Researcher: The target is a toxin from Pseudomonadota, possibly a single domain of it: MARKLIRWSPEKDRNLRSDPGRLGIGLRDCARVIIAGQILADIPNPNYPNQRMFVIAIRDYAFAVPYIEENGSIFLKTAFPSRKLTAIYLRRQ

The starting binder is this nanobody: QVQLVESGGGLVQAGGSLRLSCAASGFTLSIFIMAWYRQAPGKQRELVAAIFTSGGTRYADFVKGRFTISRGNAKNTVYLQMNSLSVEDTAVYYCATLQESEGVISLLYWGQGTQVTVSS

Structure prediction before any mutation:
């Protein structure tokens, strides 16, 4: 029987991918990075006490990916690039 | 009916290389995400490398460029070339099949595992 590892909303993924400020990157892309264990940080989301955020790298930018854990699987809520997190985790010179 | 069989493990000195193979039967692996996981004694299984249906690859941070995942579709086999091995790479290595659907990535199948032991 298949075990769900990571889930996300396909509609949210499409909306994010269509946003020019996100480099054509959606939640499917983030899920692929996260499943591969390429996580720069896993930090609390201060605005939502039941959520955490992954910090991941895609195309030389850091993305924050708020998520929740449900019964051994991860649900990705959204994703956004961050210049601040890029400076912190990717250490541009 | 569905089976993943790993091979190529063994004992190797630090700095050495091994090539793992994972032969699939009962399904065509080219339409799935294929992955290698490893489990050291007393630790949880962790992903090592994945190869996506597009051919794109991703690696765990601890790999640090030392390993390469590849797929031989004609042989229905996925490989892991492991170079510059260290004692910390000692583990049972498992092949796994992942499926990406609309809004989900799921784990479908595991192999039985192959032992890799790196001596200092």
């Amino acid at each position: 029987m298949a075990r769900k590892l990571i889930r996300w909303s396909p509609e949210k993924d499409r909306n994010l991918r269509s946003d020019p400020g996100r480099l054509g990157i959606g939640l499917r892309d983030c899920a692929r990075v996260i499943i591969a264990g390429q996580i720069l940080a896993d930090i609390p989301n201060p605005n939502y006490p039941n959520q955490r955020m992954f910090v991941i790298a895609i195309r030389d930018y850091a993305f924050a990916v708020p998520y929740i854990e449900e019964n051994g699987s991860i649900f990705l809520k959204t994703a956004f690039p961050s210049r601040k997190l890029t400076a912190i985790y990717l250490r541009r010179q | 009916q569905v089976q993943l069989v790993e091979s190529g493990g063994g004992l190797v000195q630090a700095g050495g290389s091994l090539r793992l193979s994972c032969a699939a039967s009962g399904f065509t692996l080219s339409i799935f995400i294929m992955a290698w996981y490893r489990q050291a004694p007393g630790k949880q299984r962790e992903l090592v490398a994945a190869i996506f249906t597009s051919g794109g690859t991703r690696y765990a941070d601890f790999v640090k460029g030392r390993f390469t995942i590849s797929r031989g579709n004609a042989k229905n086999t996925v490989y892991l070339q492991m170079n510059s091995l260290s004692v910390e790479d000692t583990a049972v290595y498992y092949c796994a099949t992942l499926q990406e659907s609309e809004g989900v990535i799921s784990l479908l199948y595991w192999g039985q595992g192959t032992q890799v032991t790196v001596s200092s």

Where do they meet?

Modeller: All structures and outcomes here are computed predictions, not measurements. Numbering is sequential along each chain, with no antibody scheme. The binder's CDR3 runs along the target's N-terminal strand, making backbone hydrogen bonds between target R3 and W8. CDR2 and framework L47 meet a target helix bearing R32, V33 and A36, with CDR2 also reaching the loop residue Q38.

Researcher: Take L to I at position 107. This CDR3 leucine rests against target L5 and makes a backbone hydrogen bond with target R3.

Modeller: Predicted affinity decreases, so the starting design stays the parent, the best so far on which each mutant is built. Isoleucine shifts both contacts to target K4, and binder I105 loses its backbone bond to target L5. Branching close to the backbone may suit this strand pairing less well.

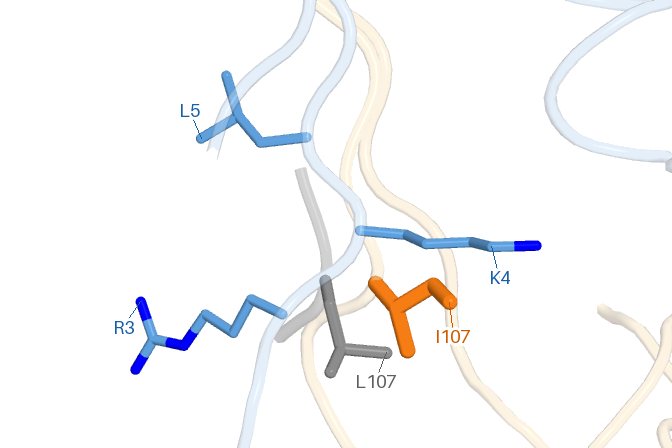
L to I at position 107 beside target R3, K4 and L5, with the old side chain gray, the new one orange and target residues blue. Throughout, dashed lines are the polar contacts of just the one model drawn; a bond that most other predictions lack is treated as absent in the text.

Researcher: What about R to V at position 58? The CDR2 arginine lies against target V33, A36 and Q38, hydrogen bonding to Q38.

Modeller: That is predicted to be harmful. Valine makes no lasting contact with the target, probably because it lacks arginine's reach and polar tip.

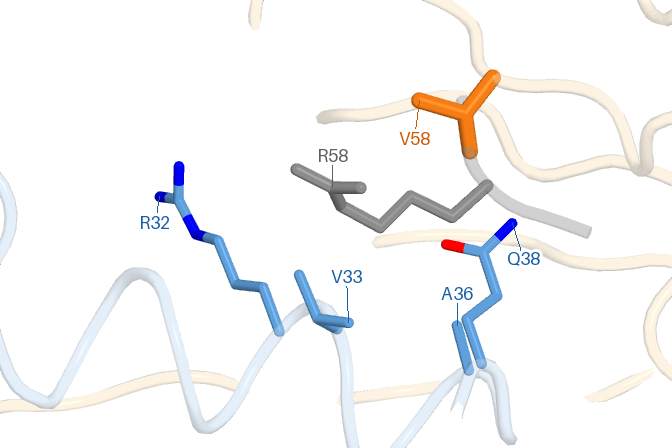
R to V at position 58, with target R32, V33, A36 and Q38.

Researcher: And S to D at position 54, where the CDR2 serine has no consistent target contact?

Modeller: Predicted affinity increases, and this mutant becomes the parent. The aspartate forms a salt bridge with target R32, the likely source of the gain. Elsewhere, binder F52 meets target I35, binder L98 meets target L5, and binder E100 gains a salt bridge to target R28.

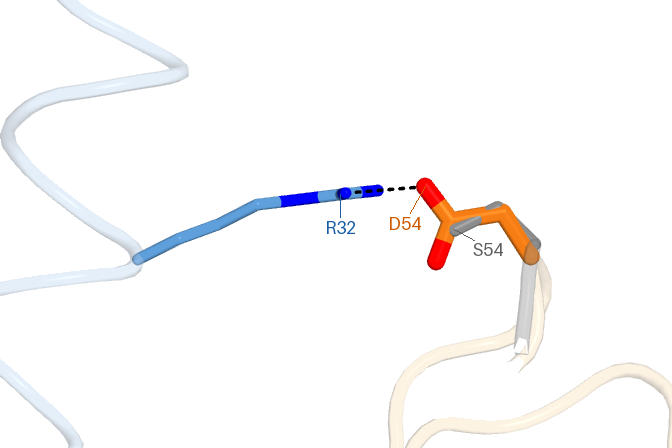
S to D at position 54, with target R32.

Researcher: In CDR3, E102 leans on target P10. What does E to D at position 102 do?

Modeller: Predicted affinity is about the same, so the parent stays. Aspartate keeps the P10 contact and forms a salt bridge with target R14, but also sits near target D13. Attraction and repulsion may roughly cancel. The recently gained contacts of binder F52 and L98 disappear.

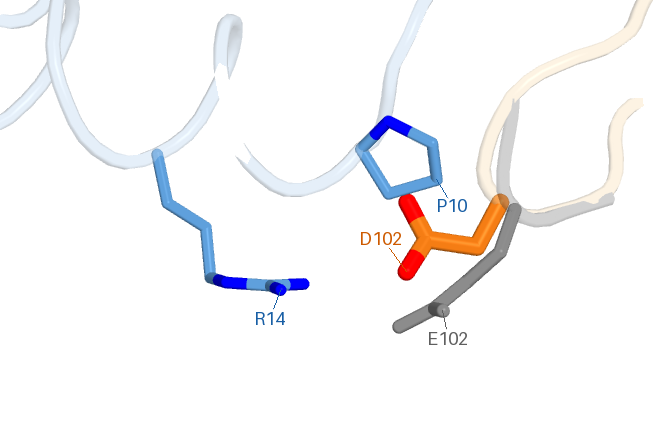
E to D at position 102, with target P10 and R14.

Researcher: Suppose R to V at position 58 comes with L to I at position 107. The old residues touch target V33, A36 and Q38, and target R3 and L5, respectively.

Modeller: The pair is predicted to be harmful. Isoleucine keeps leucine's contacts this time, while valine reaches only target A36. Binder E100 loses its salt bridge to target R32, and binder I105 loses target A31. The outcome agrees with each substitution's effect on the starting design.

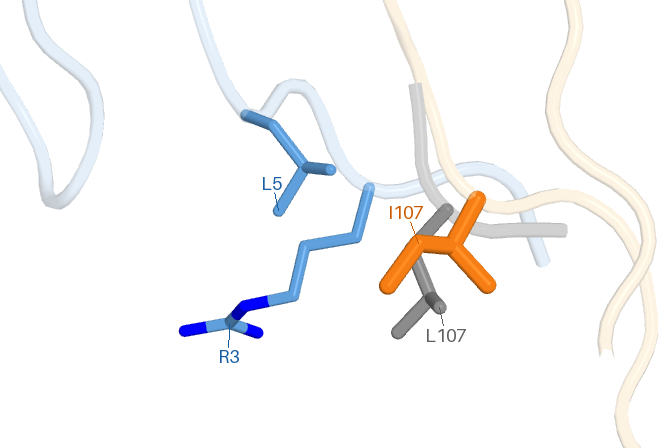
L to I at position 107 in the double mutant, with target R3 and L5.

Researcher: Next is L to K at position 108, a CDR3 leucine that sits against target A2.

Modeller: Predicted affinity decreases. Lysine only grazes A2, and the binder's F52 and L98 lose target I35 and L5, respectively. A positive side chain is plausibly a poor partner for an alanine followed by the target's basic R3 and K4.

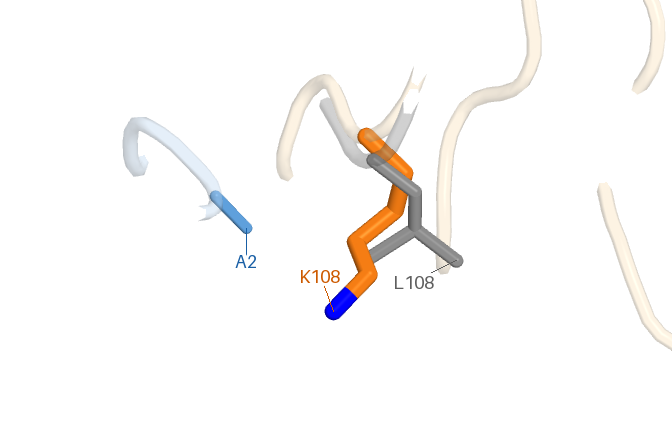
L to K at position 108, with target A2.

Researcher: How about Y to S at position 59 with L to N at position 107? The tyrosine's backbone bonds to target Q38, and the leucine engages target R3 and L5.

Modeller: Together they are predicted to be harmful. Both new residues keep those contacts, though binder F52 loses target I35 and binder E100 loses its salt bridge to target R28. Polar asparagine may be a poorer neighbour for L5, but its effect cannot be separated from the serine's.

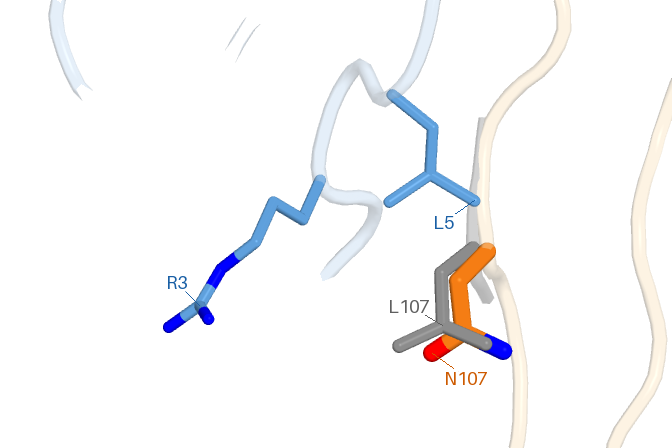
L to N at position 107, with target R3 and L5.

Researcher: What of L to D at position 107 alone, again replacing the leucine at target R3 and L5?

Modeller: Predicted affinity decreases sharply. Aspartate touches R3 but loses both the backbone bond and the L5 contact, and binder L98 also leaves L5. Taken with isoleucine and asparagine, this suggests that leucine's shape and hydrophobicity both matter, despite the positive charges nearby.

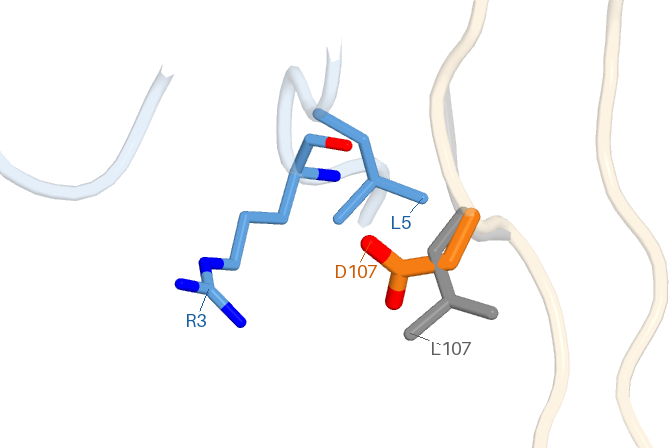
L to D at position 107, with target R3 and L5.

Researcher: Binder D54 has a salt bridge with target R32. What follows from D to W at position 54?

Modeller: It is predicted to be very harmful. Tryptophan merely brushes R32, and other contacts lapse, including binder R58's with target V33. Losing the charge pair is a likely cause, and the added bulk may unsettle CDR2.

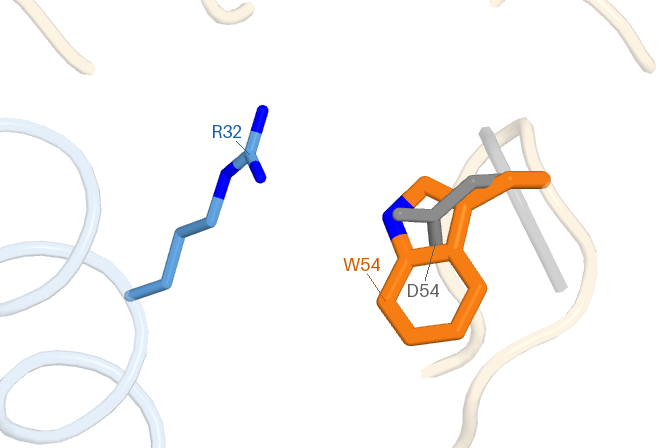
D to W at position 54, with target R32.

Researcher: Consider G to D at position 56 with G to E at position 103. The first glycine, in CDR2, has no stable contact, while the second, in CDR3, bonds backbone to backbone with target W8.

Modeller: Predicted affinity increases, and both substitutions join D54 in the new parent. Binder D56 adds a salt bridge to target R32. Binder E103 keeps the W8 bond and lies against target P10, while the backbone of binder E102 now bonds to W8 too. Binder R58 also settles against R32. More negative charge around that arginine is a plausible reason, but this mutant isolates neither substitution.

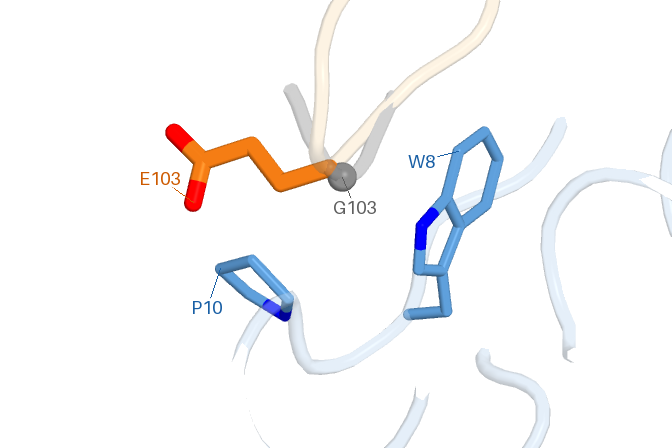
G to E at position 103, with target W8 and P10.

Researcher: Then T to I at position 57 with E to G at position 103? The CDR2 threonine has no regular target partner, and the glutamate touches target W8 and P10.

Modeller: Predicted affinity hardly moves, and the parent is kept. Isoleucine finds no partner either. Glycine retains the W8 bond without the P10 contact, and binder E102 loses its bond to W8. This hints that D56 supplies most of the previous gain, unless isoleucine is masking a loss.

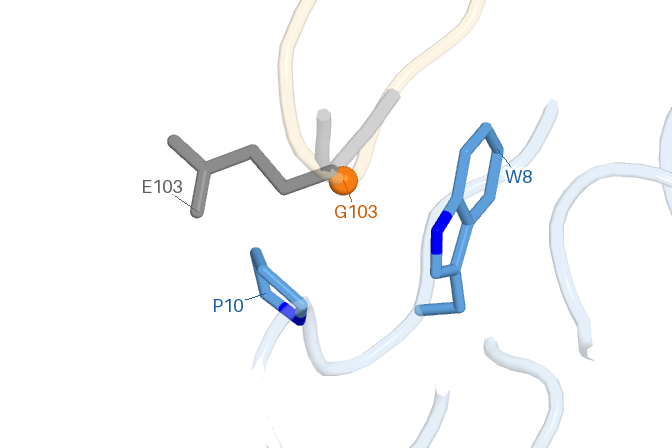
E to G at position 103, with target W8 and P10.

Researcher: Now D to Y at position 54 with I to Q at position 105. The aspartate pairs with target R32. The CDR3 isoleucine nestles against target W8 and A31, with backbone bonds to target L5 and I6.

Modeller: Predicted affinity decreases greatly. The mutant cannot be placed reliably on the target, so its contacts are unknown. Removing a salt bridge while making a hydrophobic anchor polar could explain it, though each one's share is unclear.

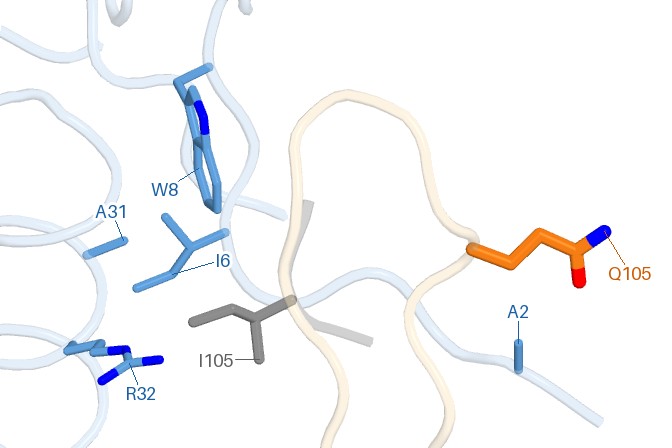
I to Q at position 105, overlaid on the parent's pose, with target A2, I6, W8, A31 and R32.

Researcher: What does E to D at position 102 do in this parent, where the glutamate's backbone bonds to target W8?

Modeller: It is predicted to be harmless, with no clear gain, and is not carried forward. Aspartate keeps the bond and touches target P10. Binder S101 gains a backbone bond to target R28, and binder I105 reaches target I35, so added contacts need not raise predicted affinity.

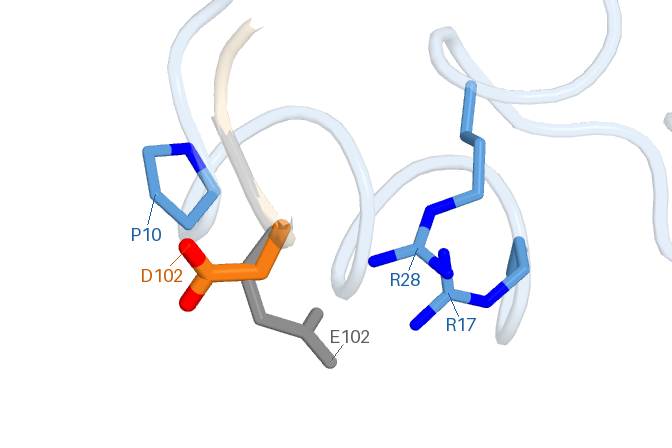
E to D at position 102, with target P10, R17 and R28.

Researcher: And E to D at position 102 together with S to T at position 106? The glutamate has that W8 bond, and the CDR3 serine skims target A2 through L5.

Modeller: Predicted affinity stays level, leaving the parent in place. Aspartate again contacts target W8 and P10. Threonine rests on target A2 and R3, but binder L108 loses A2, so gains and losses may balance.

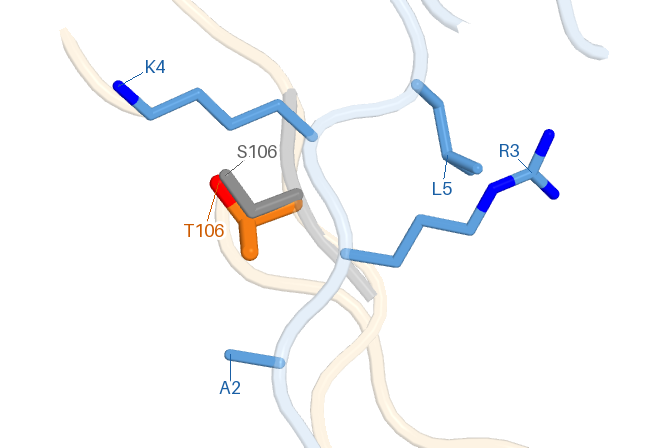
S to T at position 106 in the double mutant, with target A2, R3, K4 and L5.

Researcher: What about S to T at position 106 by itself, from the same light contact with the strand?

Modeller: The prediction is essentially unchanged, and serine stays. Threonine again meets target A2 and R3 as binder L108 leaves A2, which looks like one contact traded for another.

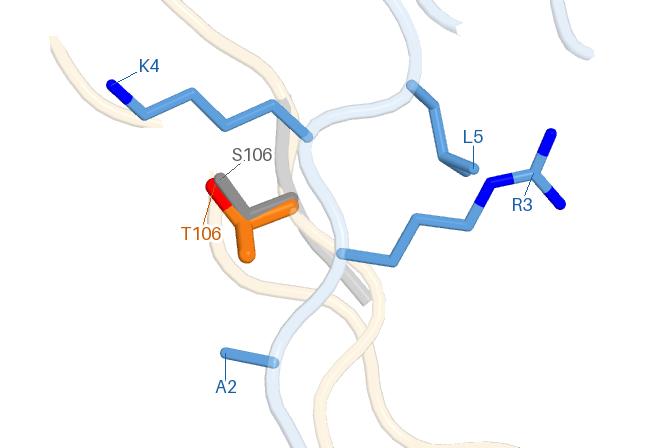
S to T at position 106 alone, with target A2, R3, K4 and L5.

Researcher: Take R to V at position 58 with E to Y at position 100. The arginine lies along target R32, V33 and A36 and bonds to Q38. The CDR3 glutamate touches target R28 and forms a salt bridge with R32.

Modeller: This combination is predicted to be harmful. Tyrosine contacts target W8, R28 and R32 and hydrogen bonds with R28, but cannot form the salt bridge. Valine keeps only target A36, and binder Y59 loses its bond to target Q38. Since valine alone is unfavorable in the starting design, tyrosine's own effect remains uncertain.

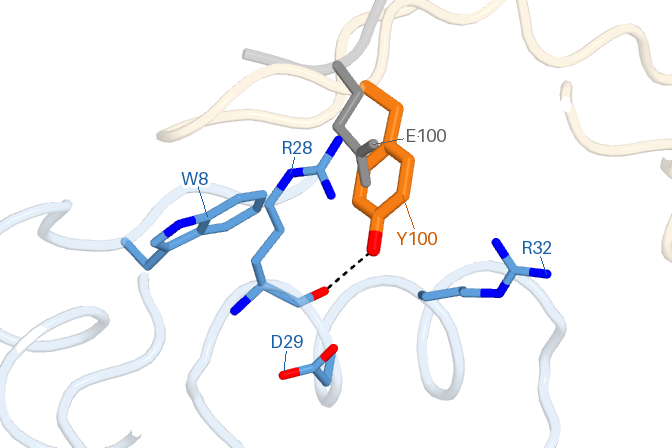
E to Y at position 100, with target W8, R28, D29 and R32.

Researcher: Which design comes out best overall?

Modeller: The one with S to D at position 54, G to D at position 56 and G to E at position 103. Its predicted affinity is far above the starting design's, and its interface is modelled with confidence. Its sequence is: QVQLVESGGGLVQAGGSLRLSCAASGFTLSIFIMAWYRQAPGKQRELVAAIFTDGDTRYADFVKGRFTISRGNAKNTVYLQMNSLSVEDTAVYYCATLQESEEVISLLYWGQGTQVTVSS

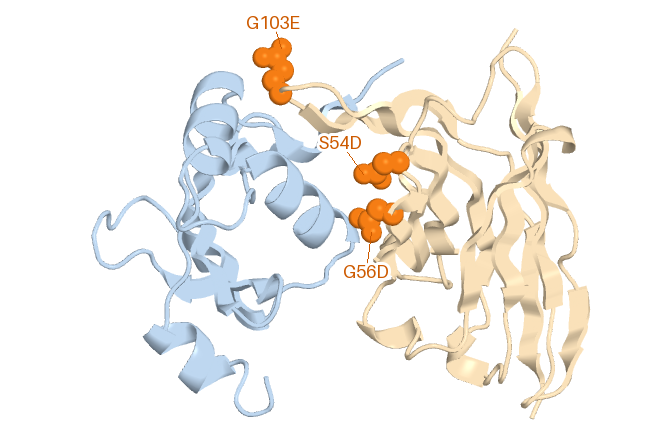
The final complex, with the target pale blue, the binder pale orange and the side chains that differ from the start as orange spheres.

Researcher: So what does this target want from a binder?

Modeller: The predictions favor acidic side chains around target R32, supplied by binder D54, D56 and E100, with the clearest evidence for D54. Beside them, they favor a long, hydrogen-bonding arginine at binder position 58 to span the helix and reach target Q38.

Along the target's strand, they favor intact CDR3 backbone pairing supported by hydrophobic side chains: leucine at binder positions 107 and 108, and probably isoleucine at 105. There is more freedom at binder positions 102 (E or D), 106 (S or T) and apparently 103 (E or G).

They argue against a bulky aromatic at binder position 54, valine at 58, isoleucine at 107, and charge in place of either leucine. Negative charge is predicted to help where it pairs with target R32, but to harm where it replaces the hydrophobic contact with target L5.